The target is a DUF771 domain-containing protein from Staphylococcus.

Target sequence: MTTETWWDMETLKQETKESRPWIMANMIKNEKVWKEIEPFSHKPKHNNDEYRFVGPHMQQYLIDNFKFLKEG

Starting nanobody, numbered sequentially along the chain: QVQLVESGGGLVQPGGRLRLSCAASGFSIESADMQWYRQSPGTERELVAAIYEGDGDTDYGDSVKGRFTISRDNAKTTVYLEMNSLKPEDTATYYCSADIGFDKYWGRGTQVTVSS

Structure prediction before any mutation:
């Protein structure tokens, strides 16, 4: 686990132990999940931009929602 | 109305190459996650390659990494899959898909057969 303020997609992959395709399908492109994480997330606008997340908020979200995300 | 039309499939010998095209209409491919999947009879559909909205980053299935390349041409609204060093196990129906917002769309597929 990391306590960094700013997470990128690689950090999110490490923290969830999931691939980017999984994260896209189950978090970014899942409407219920996205509505909850959007306030602390940044989507890239072009190829020189990156996903960014507020680390402490995302970490707490993952802790609180482990069963929903991993078990469906 | 969203449409995805795959083309470029065919019969090819082992070691050969093909380029698949996915002509897209009704949306901006730059604002969507675009993927190629494949499926053989009796198996689950598997992710072959993805190119992501916004950043344009890519991912590949382990069995095709280093041999296949996904790309997009935003002006032609077309996504490509360049397939090199083809093997019999690459034989499958290849499907283009798009994630637009929270909705997923599929093409009808194009057949690739790798055989001597």
């Amino acid at each position: 686990m990391t306590t960094e303020t700013w997470w990128d997609m690689e950090t999110l992959k490490q923290e969830t132990k999931e691939s980017r395709p999984w994260i896209m399908a189950n978090m970014i492109k899942n409407e219920k999940v996205w509505k909850e994480i959007e306030p602390f997330s940044h989507k890239p606008k072009h190829n020189n931009d990156e996903y960014r997340f507020v680390g402490p908020h995302m970490q707490q979200y993952l802790i609180d929602n482990f069963k929903f995300l991993k078990e469906g | 109305q969203v449409q995805l039309v795959e083309s470029g499939g065919g019969l090819v010998q082992p070691g050969g190459r093909l380029r698949l095209s996915c002509a897209a209409s009704g949306f901006s491919i730059e604002s969507a996650d675009m993927q190629w999947y494949r499926q053989s009879p009796g198996t689950e559909r598997e992710l072959v390659a993805a190119i992501y909205e916004g950043d344009g980053d890519t991912d590949y299935g382990d069995s095709v990494k280093g041999r296949f390349t996904i790309s997009r041409d935003n002006a032609k609204t077309t996504v490509y899959l360049e397939m090199n060093s083809l093997k019999p196990e690459d034989t499958a129906t290849y499907y283009c898909s798009a994630d637009i917002g929270f909705d997923k769309y599929w093409g009808r597929g194009t057949q690739v057969t790798v055989s001597s």

All structures and binding outcomes here are computed predictions, not experimental measurements.

## Mutant 1: F102L

With the starting nanobody as the template, F102L is predicted to diminish binding sharply. F102, in CDR3, packs against target residues K29, N30, E31 and W34, whereas the leucine mutant has no reliable modelled pose. Leucine is hydrophobic too, so the site probably needs the broad, flat face of the ring.

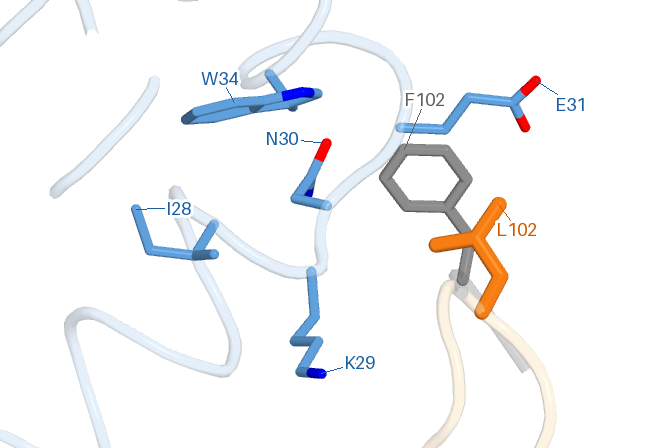
F102L near target residues K29, N30, E31 and W34, with the old side chain gray, the new one orange and the target blue. These views use one predicted model apiece and draw its polar contacts as dashes; the text follows the consensus of the predictions, so the two can differ.

## Mutant 2: F102N

F102N also comes out behind in the prediction, and its placement on the target is uncertain. A small polar amide is presumably a poor substitute for a phenyl ring lying against the target's W34 and K29. The template keeps F102.

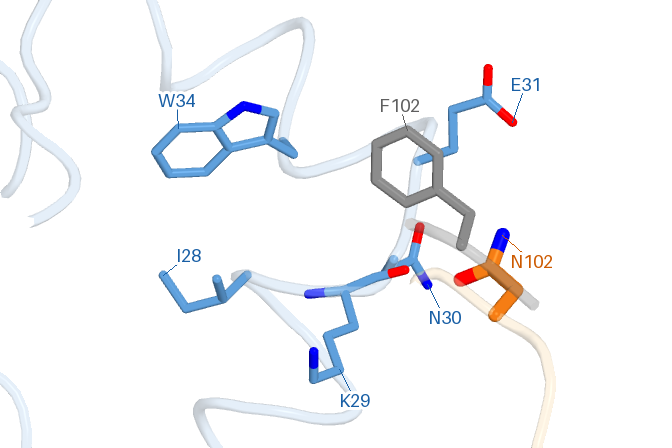
F102N beside target residues I28, K29, N30, E31 and W34.

## Mutant 3: D57T

The calculation strongly disfavors D57T. In the template, D57 of CDR2 forms a salt bridge with the target's R20. The mutant cannot be placed with confidence, but threonine has no charge to offer arginine, which is a likely cause.

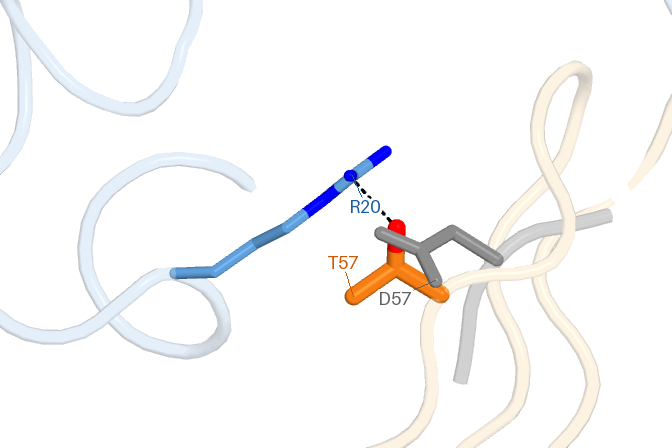
D57T and target residue R20.

## Mutant 4: E53D

E53D leaves predicted binding about the same. E53, in CDR2, forms salt bridges with the target's K29 and K43, while the shorter aspartate pairs only with K29. The bridge to K43 therefore seems dispensable. With nothing gained, the template retains E53.

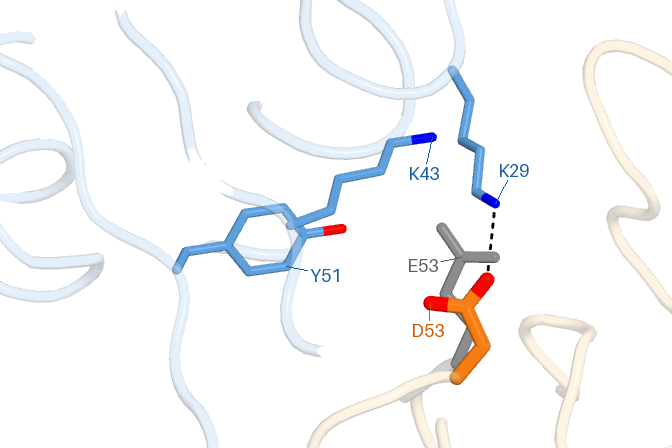
E53D with target residues K29, K43 and Y51.

## Mutant 5: G101I

G101I falls far behind in the prediction. G101, in CDR3, only grazes the target's K29, and the mutant yields no dependable pose. A bulky, β-branched side chain may crowd the interface or distort the loop that presents the neighboring F102.

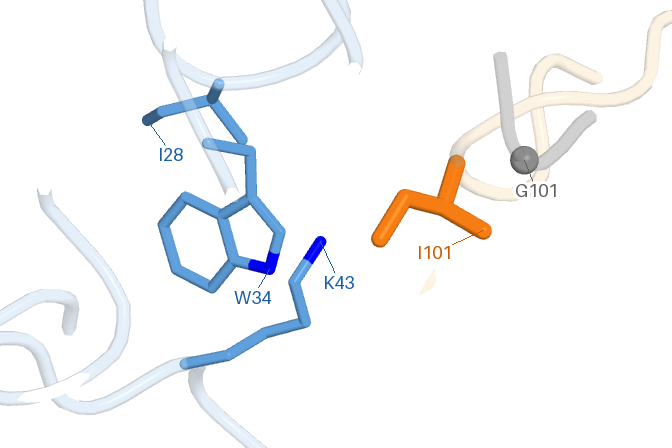
G101I near target residues I28, W34 and K43.

## Mutant 6: E53Q

E53Q is predicted to diminish binding, and leaves the pose uncertain. Glutamine has the length of glutamate but cannot form its salt bridges to the target's lysines. Since aspartate is tolerated here, charge appears to matter more than reach.

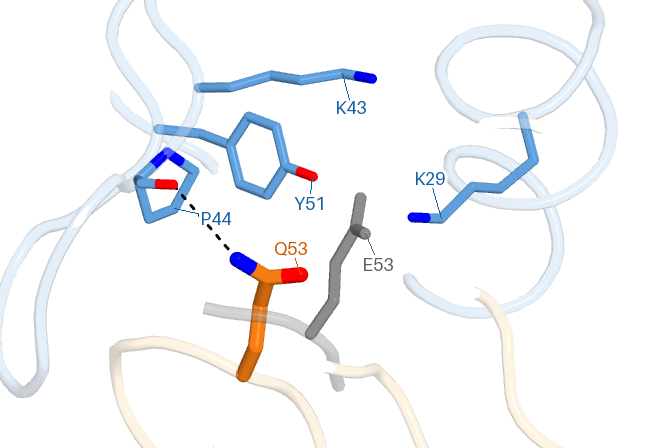
E53Q among target residues K29, K43, P44 and Y51.

## Mutant 7: D33Y

D33Y is heavily disfavored by the calculation. D33, in CDR1, rests against the target's K29, and no trustworthy arrangement emerges with tyrosine in its place. The ring may simply be too large for this spot.

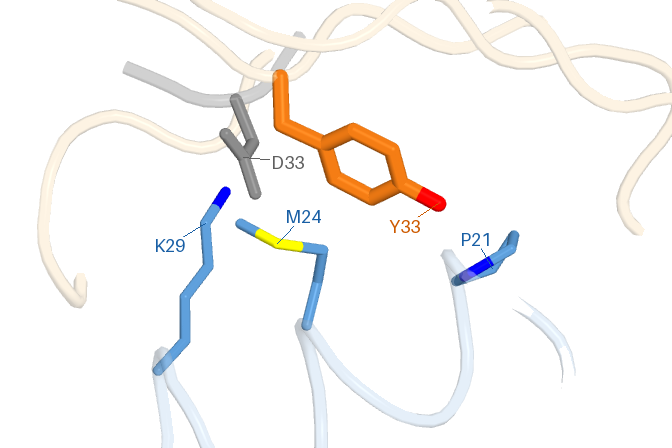
D33Y near target residues P21, M24 and K29.

## Mutant 8: G54F

G54F comes out ahead in the prediction. G54, in CDR2, merely brushes the target loop at P44, H46 and N47, whereas phenylalanine packs against P44, K45 and H46. The ring plausibly covers a surface that glycine leaves bare.

Nearby contacts shift as well. The binder's E53 gains a hydrogen bond to the target's Y51 and gives up its salt bridge to K43, while the binder's D33 and D55 stop packing on K29 and P44, respectively. This mutant becomes the template.

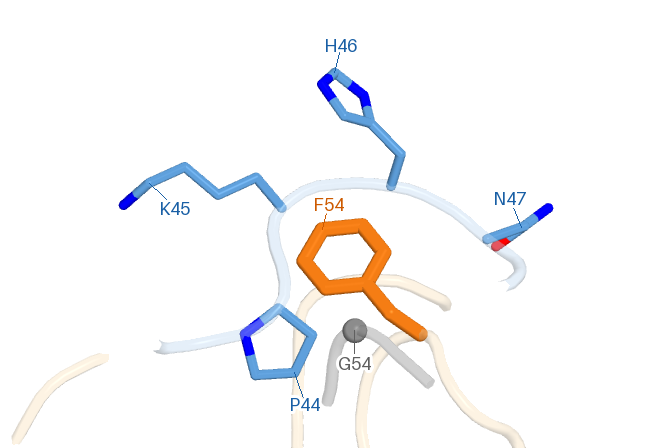
G54F with target residues P44, K45, H46 and N47.

## Mutant 9: Y52K

A large loss of binding is predicted for Y52K. Y52, in CDR2, lies against R20 and M24 on a target helix, and the lysine mutant has no convincing pose. Losing the aromatic surface and putting a positive charge near R20 could both contribute. Y52 stays.

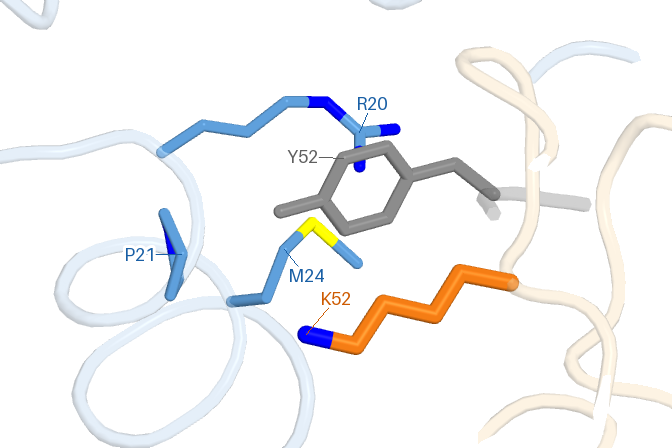
Y52K near target residues R20, P21 and M24.

## Mutant 10: F102H

F102H comes out far behind in the prediction. Histidine still packs on the target's K29 and E31, and adds a hydrogen bond to the K29 backbone, but it loses phenylalanine's contacts with N30 and W34. The new bond apparently cannot make up for a smaller, more polar ring.

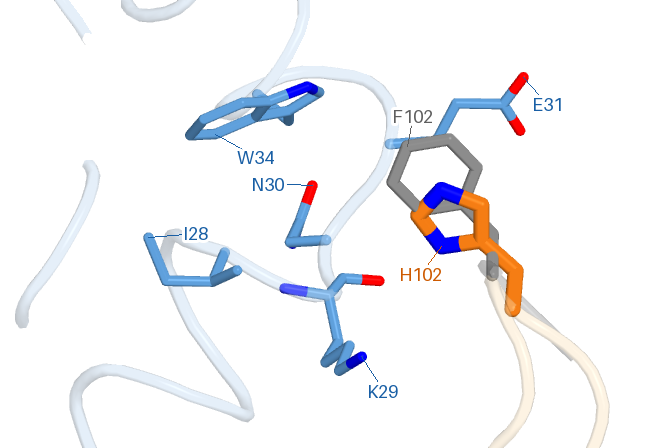
F102H with target residues I28, K29, N30, E31 and W34.

## Mutant 11: D59Y

D59Y is predicted to boost binding greatly. Both residues at this CDR2 position pack on the target's P21, so the likely difference is the quality of the contact. An aromatic face stacks well on a proline ring, whereas a carboxylate pays to shed water there and finds no charge in return. The binder's D55 also begins to pack on the target's E50. The template now carries G54F and D59Y.

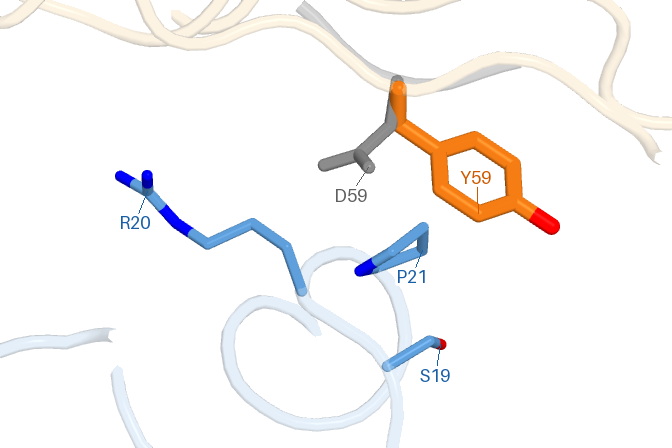
D59Y beside target residues S19, R20 and P21.

## Mutant 12: D33Q

The calculation favors D33Q. In the current template, D33 makes only glancing contact with the target's M24 and K29, and glutamine does the same, so the contacts do not explain the gain. A neutral polar group may be easier to accommodate beside M24. D33Q joins the template.

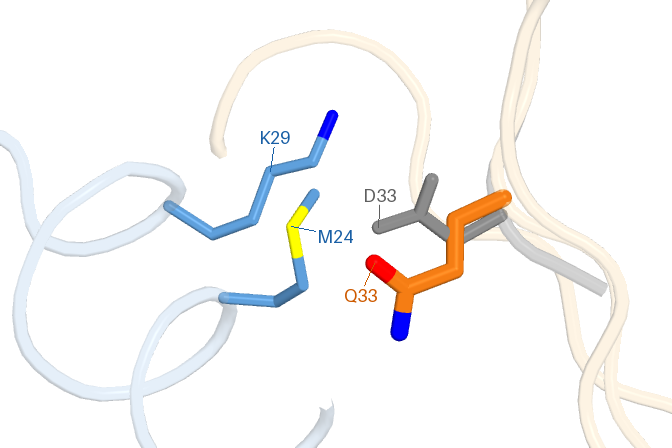
D33Q with target residues M24 and K29.

## Mutant 13: G101S

G101S makes no appreciable difference to predicted binding. Serine, like glycine, only skims the target's K29. Taken with the isoleucine mutant, this suggests that the position tolerates a small side chain but gains nothing from it. G101 is retained.

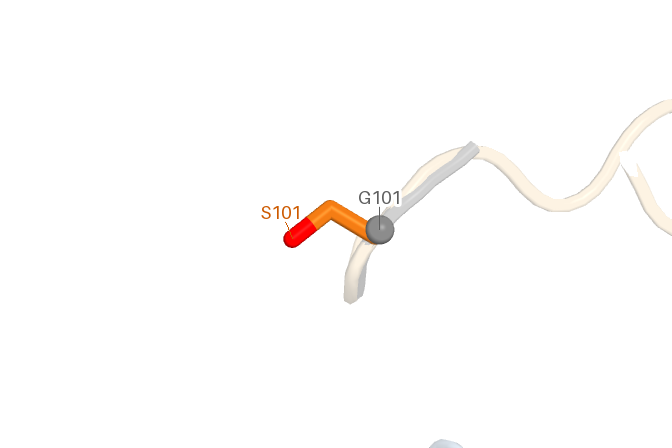
G101S, with no target residue close enough to be drawn.

## Mutant 14: F54V

F54V is strongly disfavored by the calculation. In the current template, F54 packs along the target's P44, K45, H46 and N47, and its backbone hydrogen-bonds to that of N48. Valine keeps only the P44 and H46 contacts, and the binder's E53 no longer packs on the target's Y51. A short hydrophobic side chain seems unable to span this loop as the ring does.

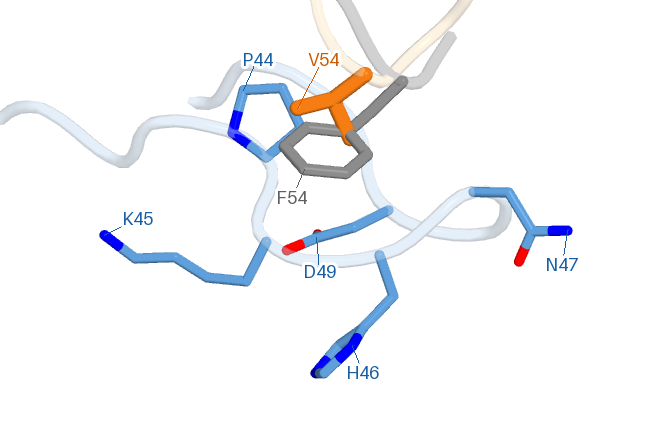
F54V with target residues P44, K45, H46, N47 and D49.

## Mutant 15: F102H

Made on the current template, F102H is again predicted to diminish binding severely. This time histidine leaves the target's K29, N30, E31 and W34 altogether, and makes only faint contact with K43 and K45. The shift suggests that F102 helps set the binder's position, even with the accumulated mutations in place.

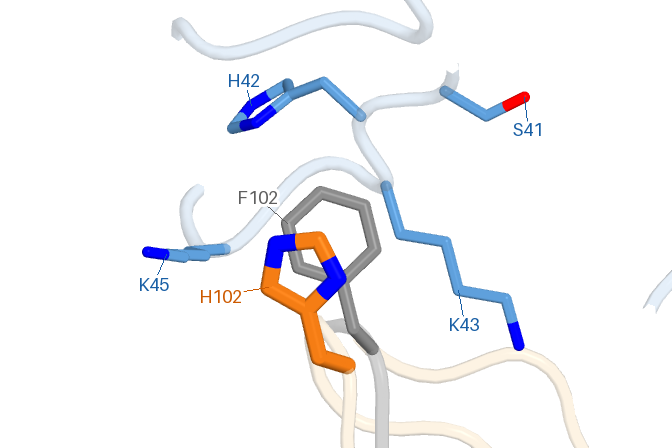
F102H, with the old binder laid onto the new pose, near target residues S41, H42, K43 and K45.

## Mutant 16: Q33L

Q33L comes out behind in the prediction. Leucine packs on the target's M24 and K29, which glutamine scarcely reaches, and D99 in the binder's CDR3 also packs on K29. These added contacts do not account for the loss. Possibly a polar group is better suited near the charged tip of K29. The template keeps Q33.

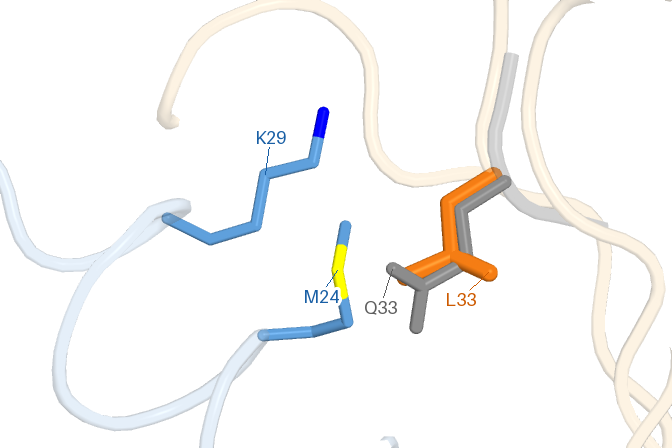
Q33L with target residues M24 and K29.

## Mutant 17: D57T

On the current template, D57T is disfavored by the calculation, though less heavily than on the starting nanobody. Threonine replaces the salt bridge to the target's R20 with a hydrogen bond, and the binder's D55 loses its own salt bridge to R20. The two aspartates appear to hold the arginine together, so removing one disturbs the other. D57 stays.

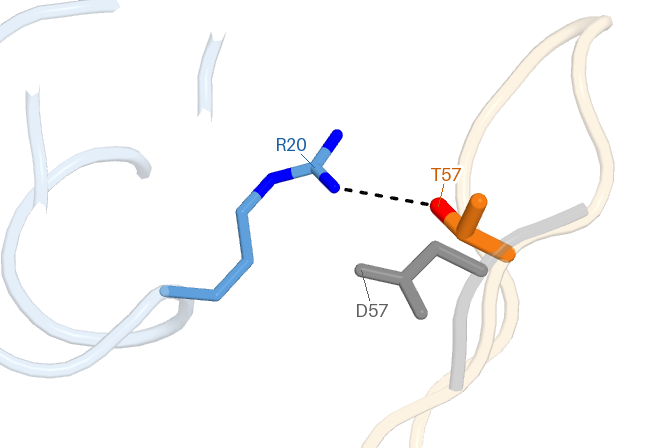
D57T beside target residue R20.

## The final design

The best design is mutant 12, which combines D33Q, G54F and D59Y. It comes out far ahead of the starting nanobody in the prediction, and its interface is modelled with confidence.

Final sequence: QVQLVESGGGLVQPGGRLRLSCAASGFSIESAQMQWYRQSPGTERELVAAIYEFDGDTYYGDSVKGRFTISRDNAKTTVYLEMNSLKPEDTATYYCSADIGFDKYWGRGTQVTVSS

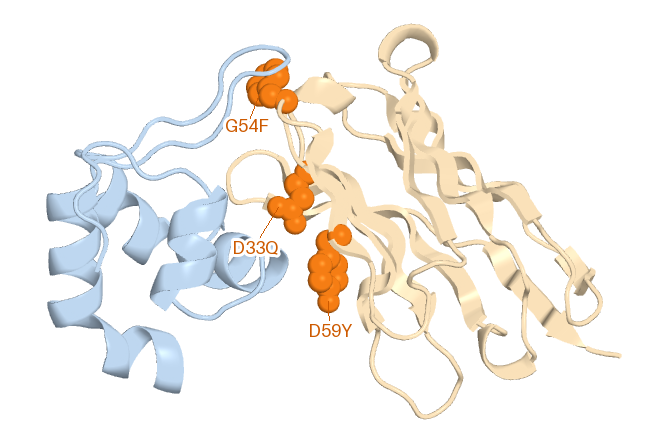
The final complex, with the target pale blue, the binder pale orange and the side chains that differ from the start as orange spheres.

## What the target wants

The predictions favor an interface built mainly on CDR2, with F102 as an anchor in CDR3. Aromatic side chains on the binder do most of the packing. Y52 lies on the target's R20 and M24, F54 follows the loop from P44 to N48, and F102 covers K29, N30, E31 and W34. Y59 sits on the target's P21, which the framework residue L47 also contacts.

Acidic side chains are favored where they meet a positive charge. The binder's D55 and D57 pair with the target's R20, and E53 pairs with K29 while hydrogen-bonding to Y51. Aspartate serves about as well at position 53 in the starting nanobody. At positions 33 and 59, where aspartate forms no salt bridge, the calculation prefers glutamine and tyrosine, respectively.

The predictions argue against removing the charge at binder position 53 or 57, placing lysine at 52, or exchanging the phenylalanines at 54 and 102 for smaller or more polar residues. They also disfavor bulk at 101, where glycine or serine suffices, and tyrosine or leucine at 33. Extra contact alone is not enough, and the favored side chains are those that suit the shape and charge of the surface they face.